The starting design is a 68-residue minibinder with two helices lying against its target, a sensory rhodopsin transducer from Bacillota.

Target: MQETTYSRWLISDMYYPSESIEGPIKSHEAICVLNTNDQDAGLTITLYFEDREPMQLAPQRCPARRNVHIRMDEARTADGSGVPMDTPYAAVVESTQPVAVQYSRADARQRALGIMTTIAQPMG

Starting design: HLESLEELLAIVFRNYLRSVGSILENAPEYTPEELAFRMADKQKRFRSAAKIVVRIHEDQEREARAAQ

The two are predicted to dock like this:
Amino acid sequence: MQETTYSRWLISDMYYPSESIEGPIKSHEAICVLNTNDQDAGLTITLYFEDREPMQLAPQRCPARRNVHIRMDEARTADGSGVPMDTPYAAVVESTQPVAVQYSRADARQRALGIMTTIAQPMG
Amino acid sequence: HLESLEELLAIVFRNYLRSVGSILENAPEYTPEELAFRMADKQKRFRSAAKIVVRIHEDQEREARAAQ
Repeated sequence: MQETTYSRWLISDMYYPSESIEGPIKSHEAICVLNTNDQDAGLTITLYFEDREPMQLAPQRCPARRNVHIRMDEARTADGSGVPMDTPYAAVVESTQPVAVQYSRADARQRALGIMTTIAQPMG
Repeated sequence: HLESLEELLAIVFRNYLRSVGSILENAPEYTPEELAFRMADKQKRFRSAAKIVVRIHEDQEREARAAQ
């Protein structure tokens, strides 16, 4: 079933490293979605790669008047495949409501923890 | 509305500059070796992101044609 897309967002530089040094924080990423509307937002997230076919995550939702954090280390396709580690990718997030989208990354490959947060870029 | 390839590449470039700025703001926390690693890693990501948005653009073009 095809859902109507109301807003579309690009996160152009995502990377989930397999390596984390010993410590309380492991490398990870999240797509953060805020839904300020009175209706649930259906989310379709498609990952794009340099040299392989796009990967569509199992359908996600952000309930009305809530936010959700979609961890890329936990995300799966409908058939159970996970986001490949050590592989650059981008995400296109399509929503059935006008939502706000943000991306965060914790990079624990070095002693000094790399934290990055950016807003997703609107498409269309 | 479909983004042009130029618009997508501009997004990639802006995100690269923002990321480099963030690395440099945190530079006092890094050894020279850690800083070099982060800069090299970000340059690799920039090149990958540029290639990836080409794939996104191609997919958008394909979908637009299928809808005609």

Binder helix 1 meets target L10, S12 and Q121. Helix 2 runs from the target's R109–A112 loop, past its D13, to a largely hydrophobic patch around its Y48. All structures and binding effects here are computed from models, not measured. Each candidate mutates the incumbent, the best design so far.

## Candidate 1

Problem: Does S22Q raise, lower or preserve binding?

Solution: It raises predicted binding and becomes the incumbent. On helix 1, serine only grazes target I115. Glutamine packs against target M116 and hydrogen-bonds to the T117 backbone, so its extra reach probably lets it engage this strand.

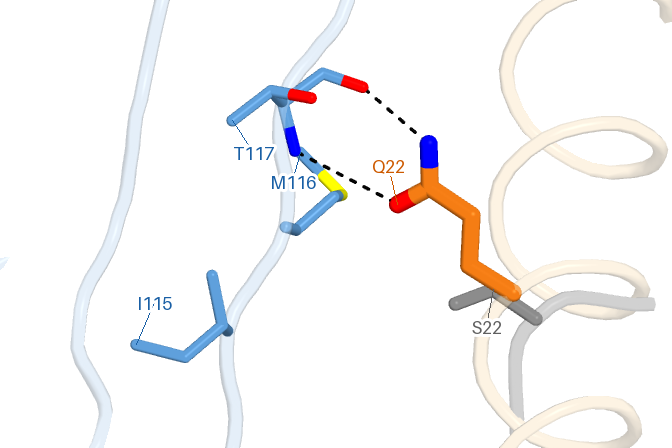
S22Q, with the old side chain gray, the new one orange, and target I115, M116 and T117 blue. The close-ups each come from a single predicted structure, whose polar contacts are dashed; the text counts only contacts that most of the models share.

## Candidate 2

Problem: Say what R45G/A49S does to the interaction.

Solution: Nothing notable is predicted, and the incumbent stays. Glycine gives up arginine's packing against target D13 and Y15, while serine bonds to the target's S12 backbone. These helix 2 changes may be minor or may cancel.

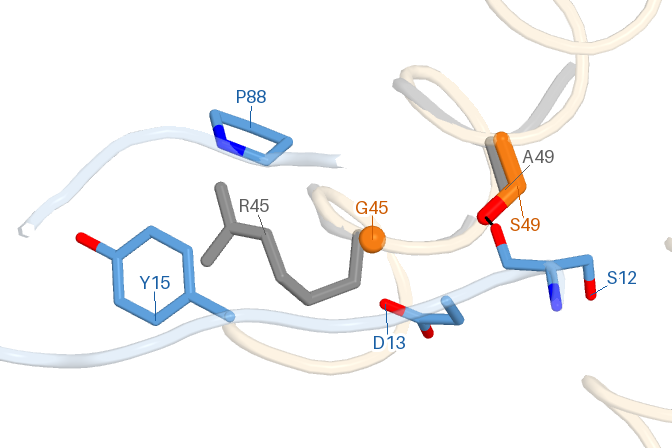
R45G/A49S beside target S12, D13 and Y15.

## Candidate 3

Problem: What happens to binding with E33L/R55K?

Solution: Predicted binding gets much weaker. Position 33 only brushes target Q110 either way, but the shorter lysine loses arginine's hydrogen bond to the target's E50 backbone. Binder E34 and R38 also lose bonds, and neither mutation can be blamed alone.

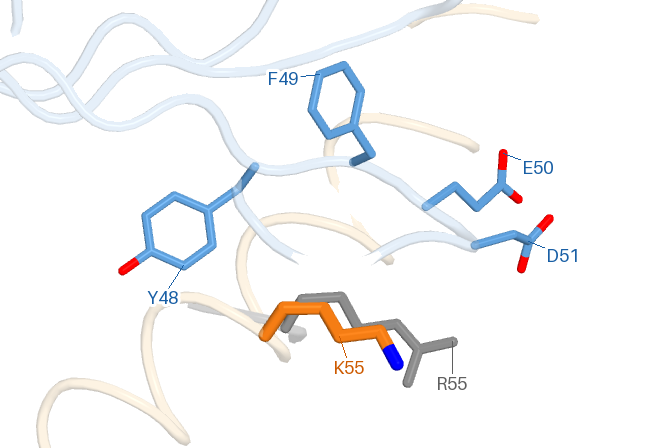
R55K beside target Y48, F49 and E50.

## Candidate 4

Problem: Would you keep V12A or drop it?

Solution: Either way; predicted binding doesn't shift, so the incumbent stays. Both side chains scarcely reach target S12 from helix 1, suggesting that valine's bulk adds little.

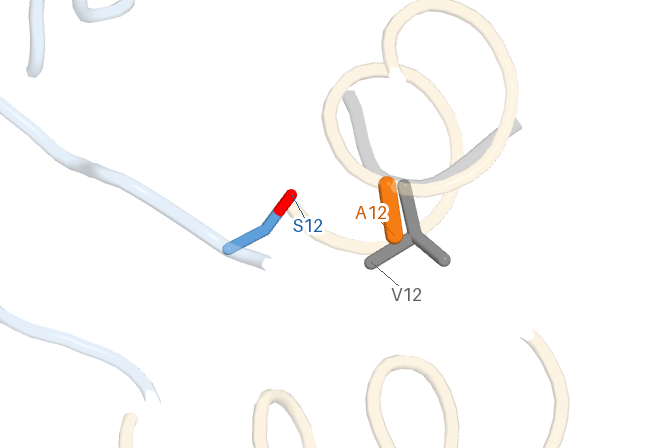
V12A beside target S12.

## Candidate 5

Problem: How does E29S/E34L alter recognition of the target?

Solution: Modelled recognition worsens sharply. Serine loses a faint contact with target A112. Leucine still rests against target Q110, but its nonpolar side chain cannot bond to the A112 backbone as glutamate does. Binder Y30 and R38 lose contacts too, suggesting a wider disturbance along this loop.

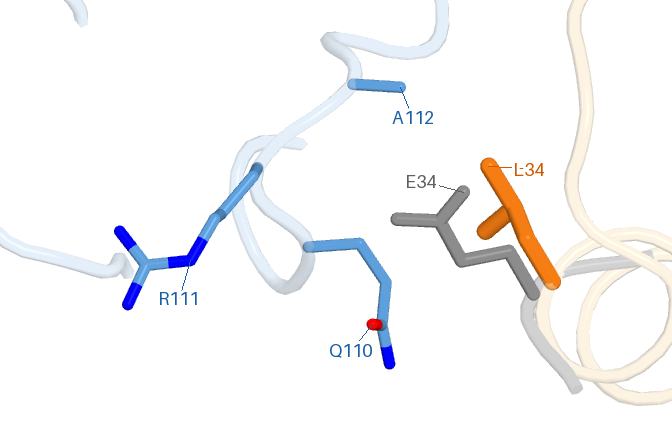
E34L beside target Q110, R111 and A112.

## Candidate 6

Problem: Indicate whether Q60M raises, lowers or preserves binding.

Solution: It greatly lowers predicted binding. Glutamine, late in helix 2, skims target R8 and M123, whereas methionine packs against the latter. Far away, binder R38 loses its salt bridge and hydrogen bond to target D107. The local contacts don't explain the drop.

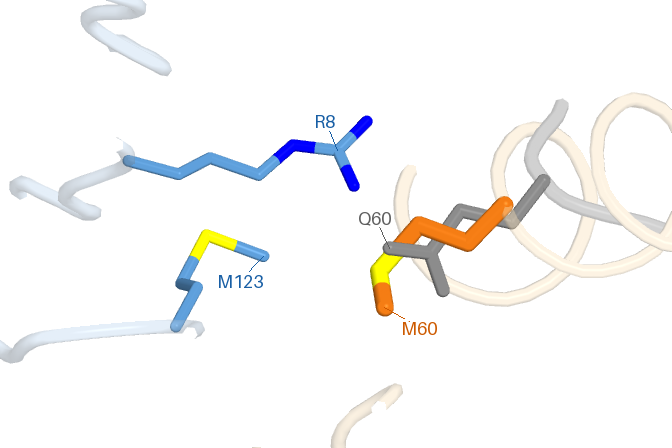
Q60M beside target R8 and M123.

## Candidate 7

Problem: What does E3L/N26Q do to the interaction?

Solution: It tightens the predicted interaction and joins S22Q in the incumbent. In the binder's opening loop, leucine keeps the packing against target M123 but sheds glutamate's bonds to target R8 and G124. On helix 1, asparagine has no lasting contact, while the longer glutamine lies against target I115 and bonds to its backbone. That plausibly helps, though neither mutation is tested alone.

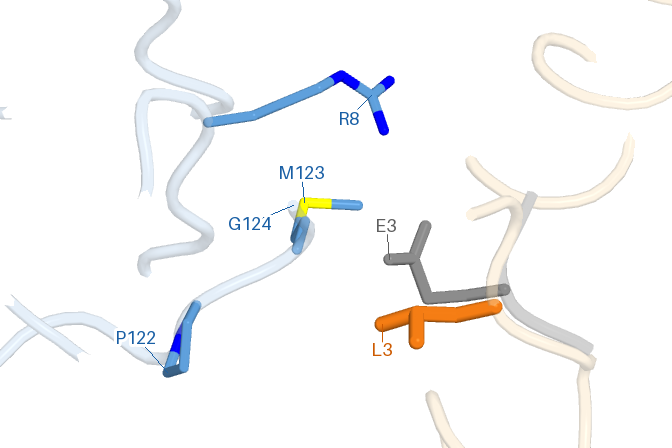
E3L beside target R8, M123 and G124.

## Candidate 8

Problem: What happens if we go with A49S alone?

Solution: Predicted binding is roughly unchanged, and alanine stays. Serine's hydroxyl turns a slight contact with target S12 into a backbone hydrogen bond, which perhaps only repays the cost of displacing water.

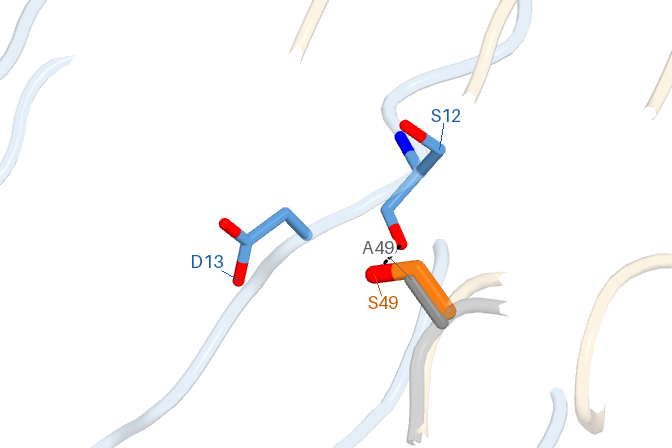
A49S beside target S12 and D13.

## Candidate 9

Problem: Would you keep or drop I56W?

Solution: Drop it; predicted binding suffers. Tryptophan retains isoleucine's contacts with target Y48 and V92 and adds M123. However, binder I11 and S48 lose some packing, and binder D59 loses a hydrogen bond. The large ring may crowd this patch.

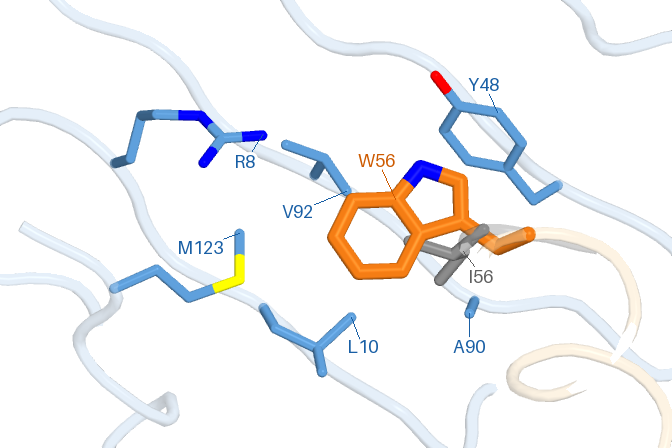
I56W beside target Y48, V92 and M123.

## Candidate 10

Problem: How does D59H alter recognition?

Solution: Modelled recognition is essentially unchanged, so the incumbent stands. Histidine stays against target Y48 without aspartate's hydrogen bond, suggesting that this bond is dispensable.

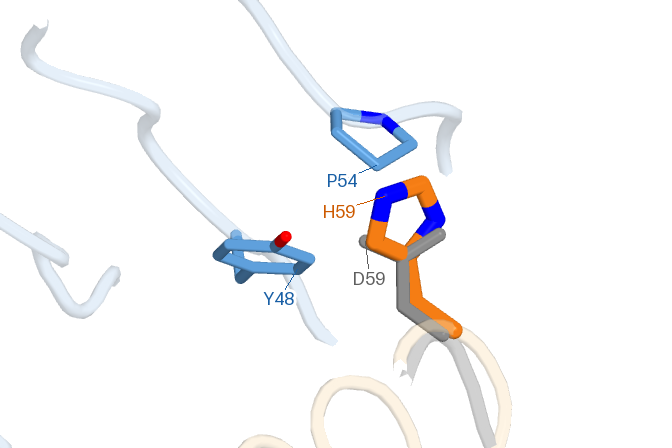
D59H beside target Y48 and P54.

## Candidate 11

Problem: Does Q22W/R45N raise, lower or preserve binding?

Solution: It lowers predicted binding. Tryptophan keeps the contact with target M116 and the bond to T117, while asparagine hardly reaches arginine's partners, target D13 and Y15. Since candidate 2 tolerates losing binder R45, tryptophan's bulk is a suspect, but the cause remains unresolved.

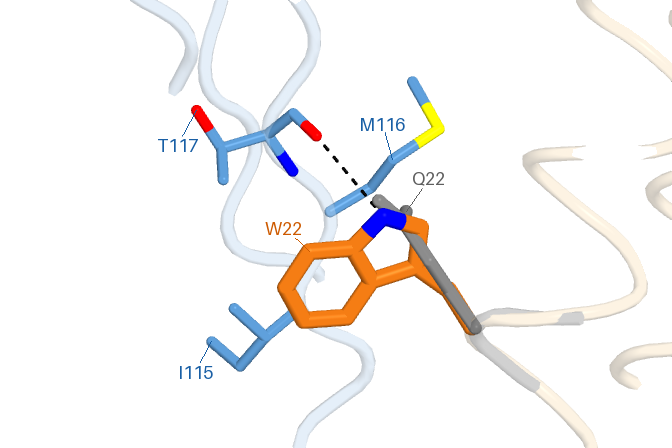
Q22W beside target I115, M116 and T117.

## Candidate 12

Problem: Say what R18D does to the interaction.

Solution: The predicted interaction holds, and the incumbent remains. The short aspartate loses arginine's hydrogen bond to target T118, so this helix 1 contact appears to contribute little.

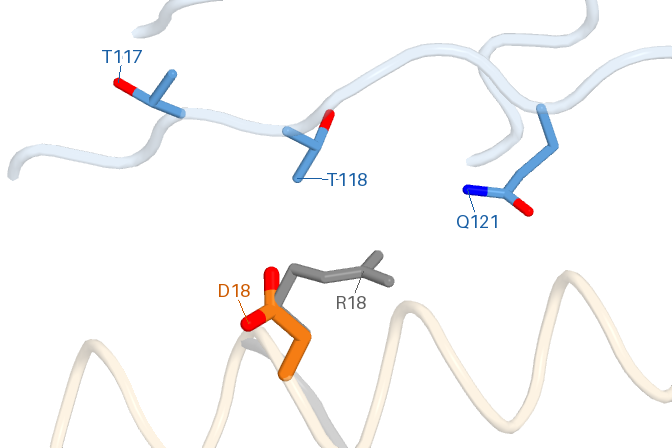
R18D beside target T117, T118 and Q121.

## Candidate 13

Problem: What happens to binding with R38E?

Solution: It is predicted to weaken. From helix 2, arginine forms a salt bridge with target D107 and bonds to the backbones of target D107 and A112. Glutamate trades these for a bond to target Q110 and puts negative charge beside the acidic D107, where it is probably repelled.

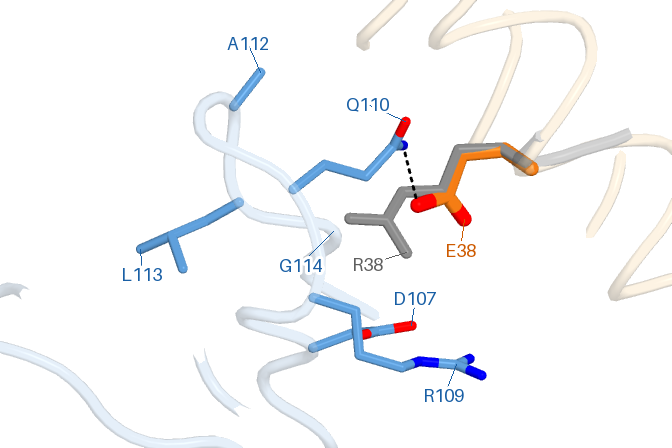
R38E beside target D107, Q110 and A112.

## Candidate 14

Problem: Would you keep or drop I52L/V53I?

Solution: Drop it; predicted binding suffers badly. Leucine at 52 loses target Y48 and P88 while gaining A90, and isoleucine at 53 presses closer to target L10. Both mutations preserve hydrophobicity, so shape probably matters here, although their effects can't be separated.

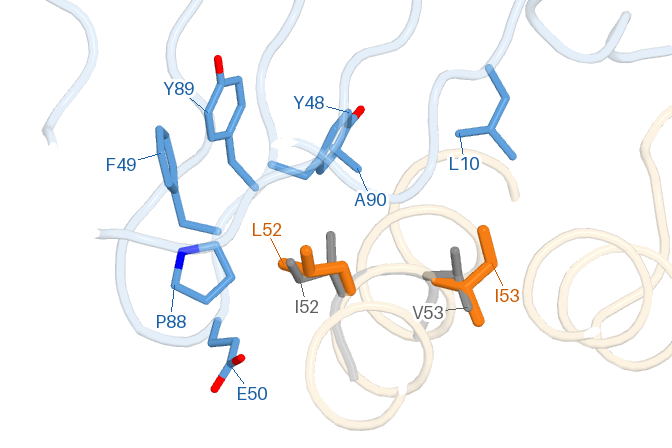
I52L/V53I beside target L10, Y48, P88 and A90.

## Candidate 15

Problem: How does L8M/N15W alter recognition?

Solution: Modelled recognition worsens. Both helix 1 residues make only glancing contacts in the incumbent. Methionine now packs against target M123, and tryptophan against target D13, Y103 and T118, with a hydrogen bond to D13. Binder R38 loses its packing against target Q110, but the contacts offer no clear explanation.

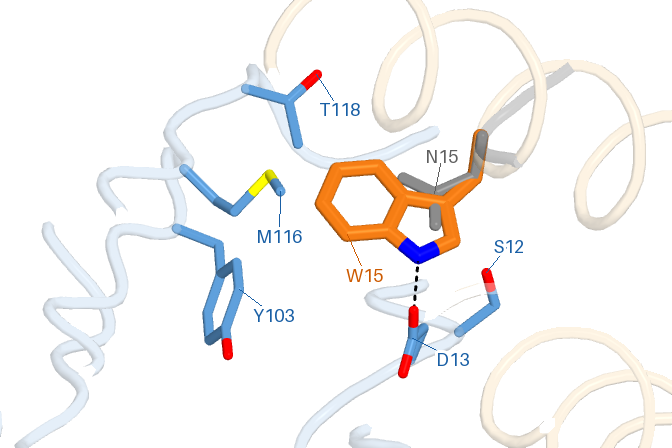
N15W beside target D13, Y103 and T118.

## Candidate 16

Problem: Indicate whether F37M raises, lowers or preserves binding.

Solution: It lowers predicted binding. Phenylalanine covers target R109 and Q110, whereas methionine keeps only Q110, and nearby binder E34 loses its backbone bond to target A112. The flat ring may support this loop better than a flexible chain.

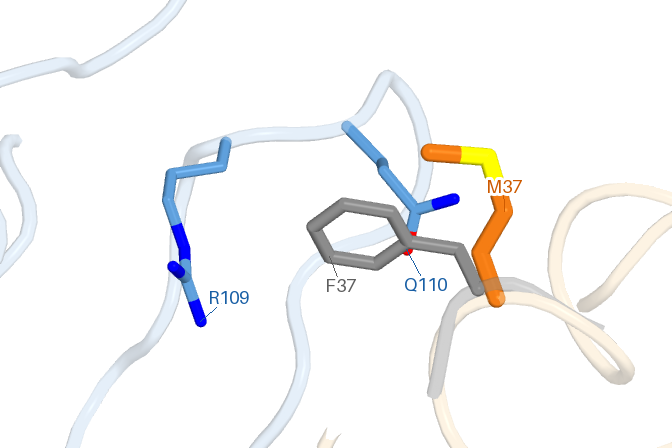
F37M beside target R109 and Q110.

## Candidate 17

Problem: What does Q26Y/K42E do to the interaction?

Solution: It greatly loosens the predicted interaction. Tyrosine loses glutamine's hold on target I115. The charge reversal at 42 exchanges a salt bridge with target D13 for one with target R105, leaving two acids close together. Either mutation, or both, could be responsible.

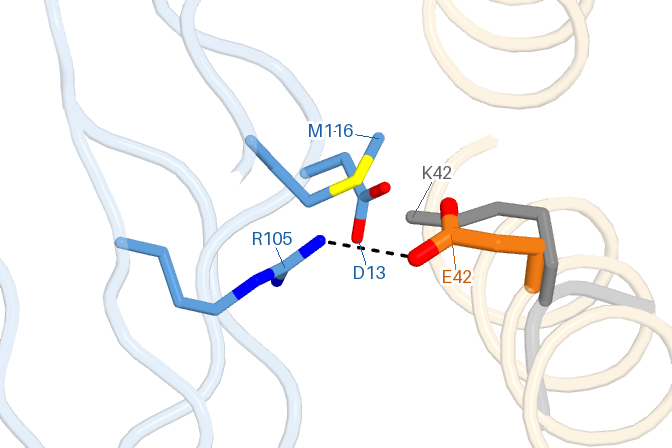
K42E beside target D13, R105 and M116.

## What the predictions favor

The best design is candidate 7, carrying E3L/S22Q/N26Q. It is predicted to bind far better than the start, with a confidently modelled interface.

Final design: HLLSLEELLAIVFRNYLRSVGQILEQAPEYTPEELAFRMADKQKRFRSAAKIVVRIHEDQEREARAAQ

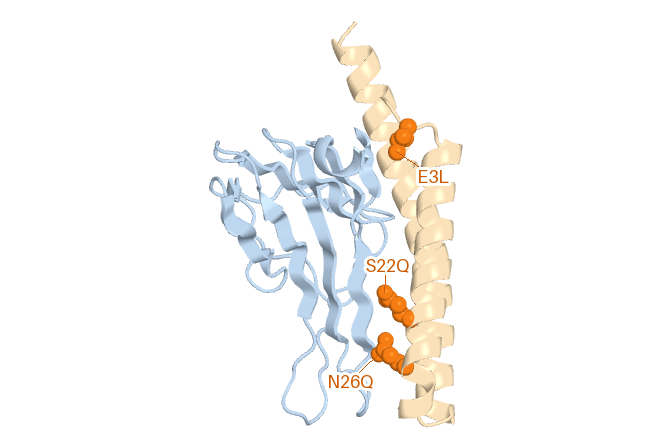
The final complex, with the target pale blue, the binder pale orange and the E3L/S22Q/N26Q side chains as orange spheres.

On helix 1, the predictions favor polar side chains long enough to reach the backbone of the target's I115–T117 strand. Glutamine at binder position 22 has direct support, while glutamine at 26 is supported only together with leucine at 3.

On helix 2, they favor an aromatic ring at 37 against target R109 and Q110, arginine at 38 facing target D107, isoleucine over tryptophan at 56, and glutamine over methionine at 60. Paired mutations suggest, less firmly, retaining the binder's acidic E34, basic K42 and R55, and branched I52 and V53.

Binder positions 12, 18, 49 and 59 tolerate the substitutions tried. The changes to avoid are those that put an acid beside target D107, disturb binder R38's bonds, or add bulk merely to gain contacts: every tryptophan candidate is predicted to bind less well.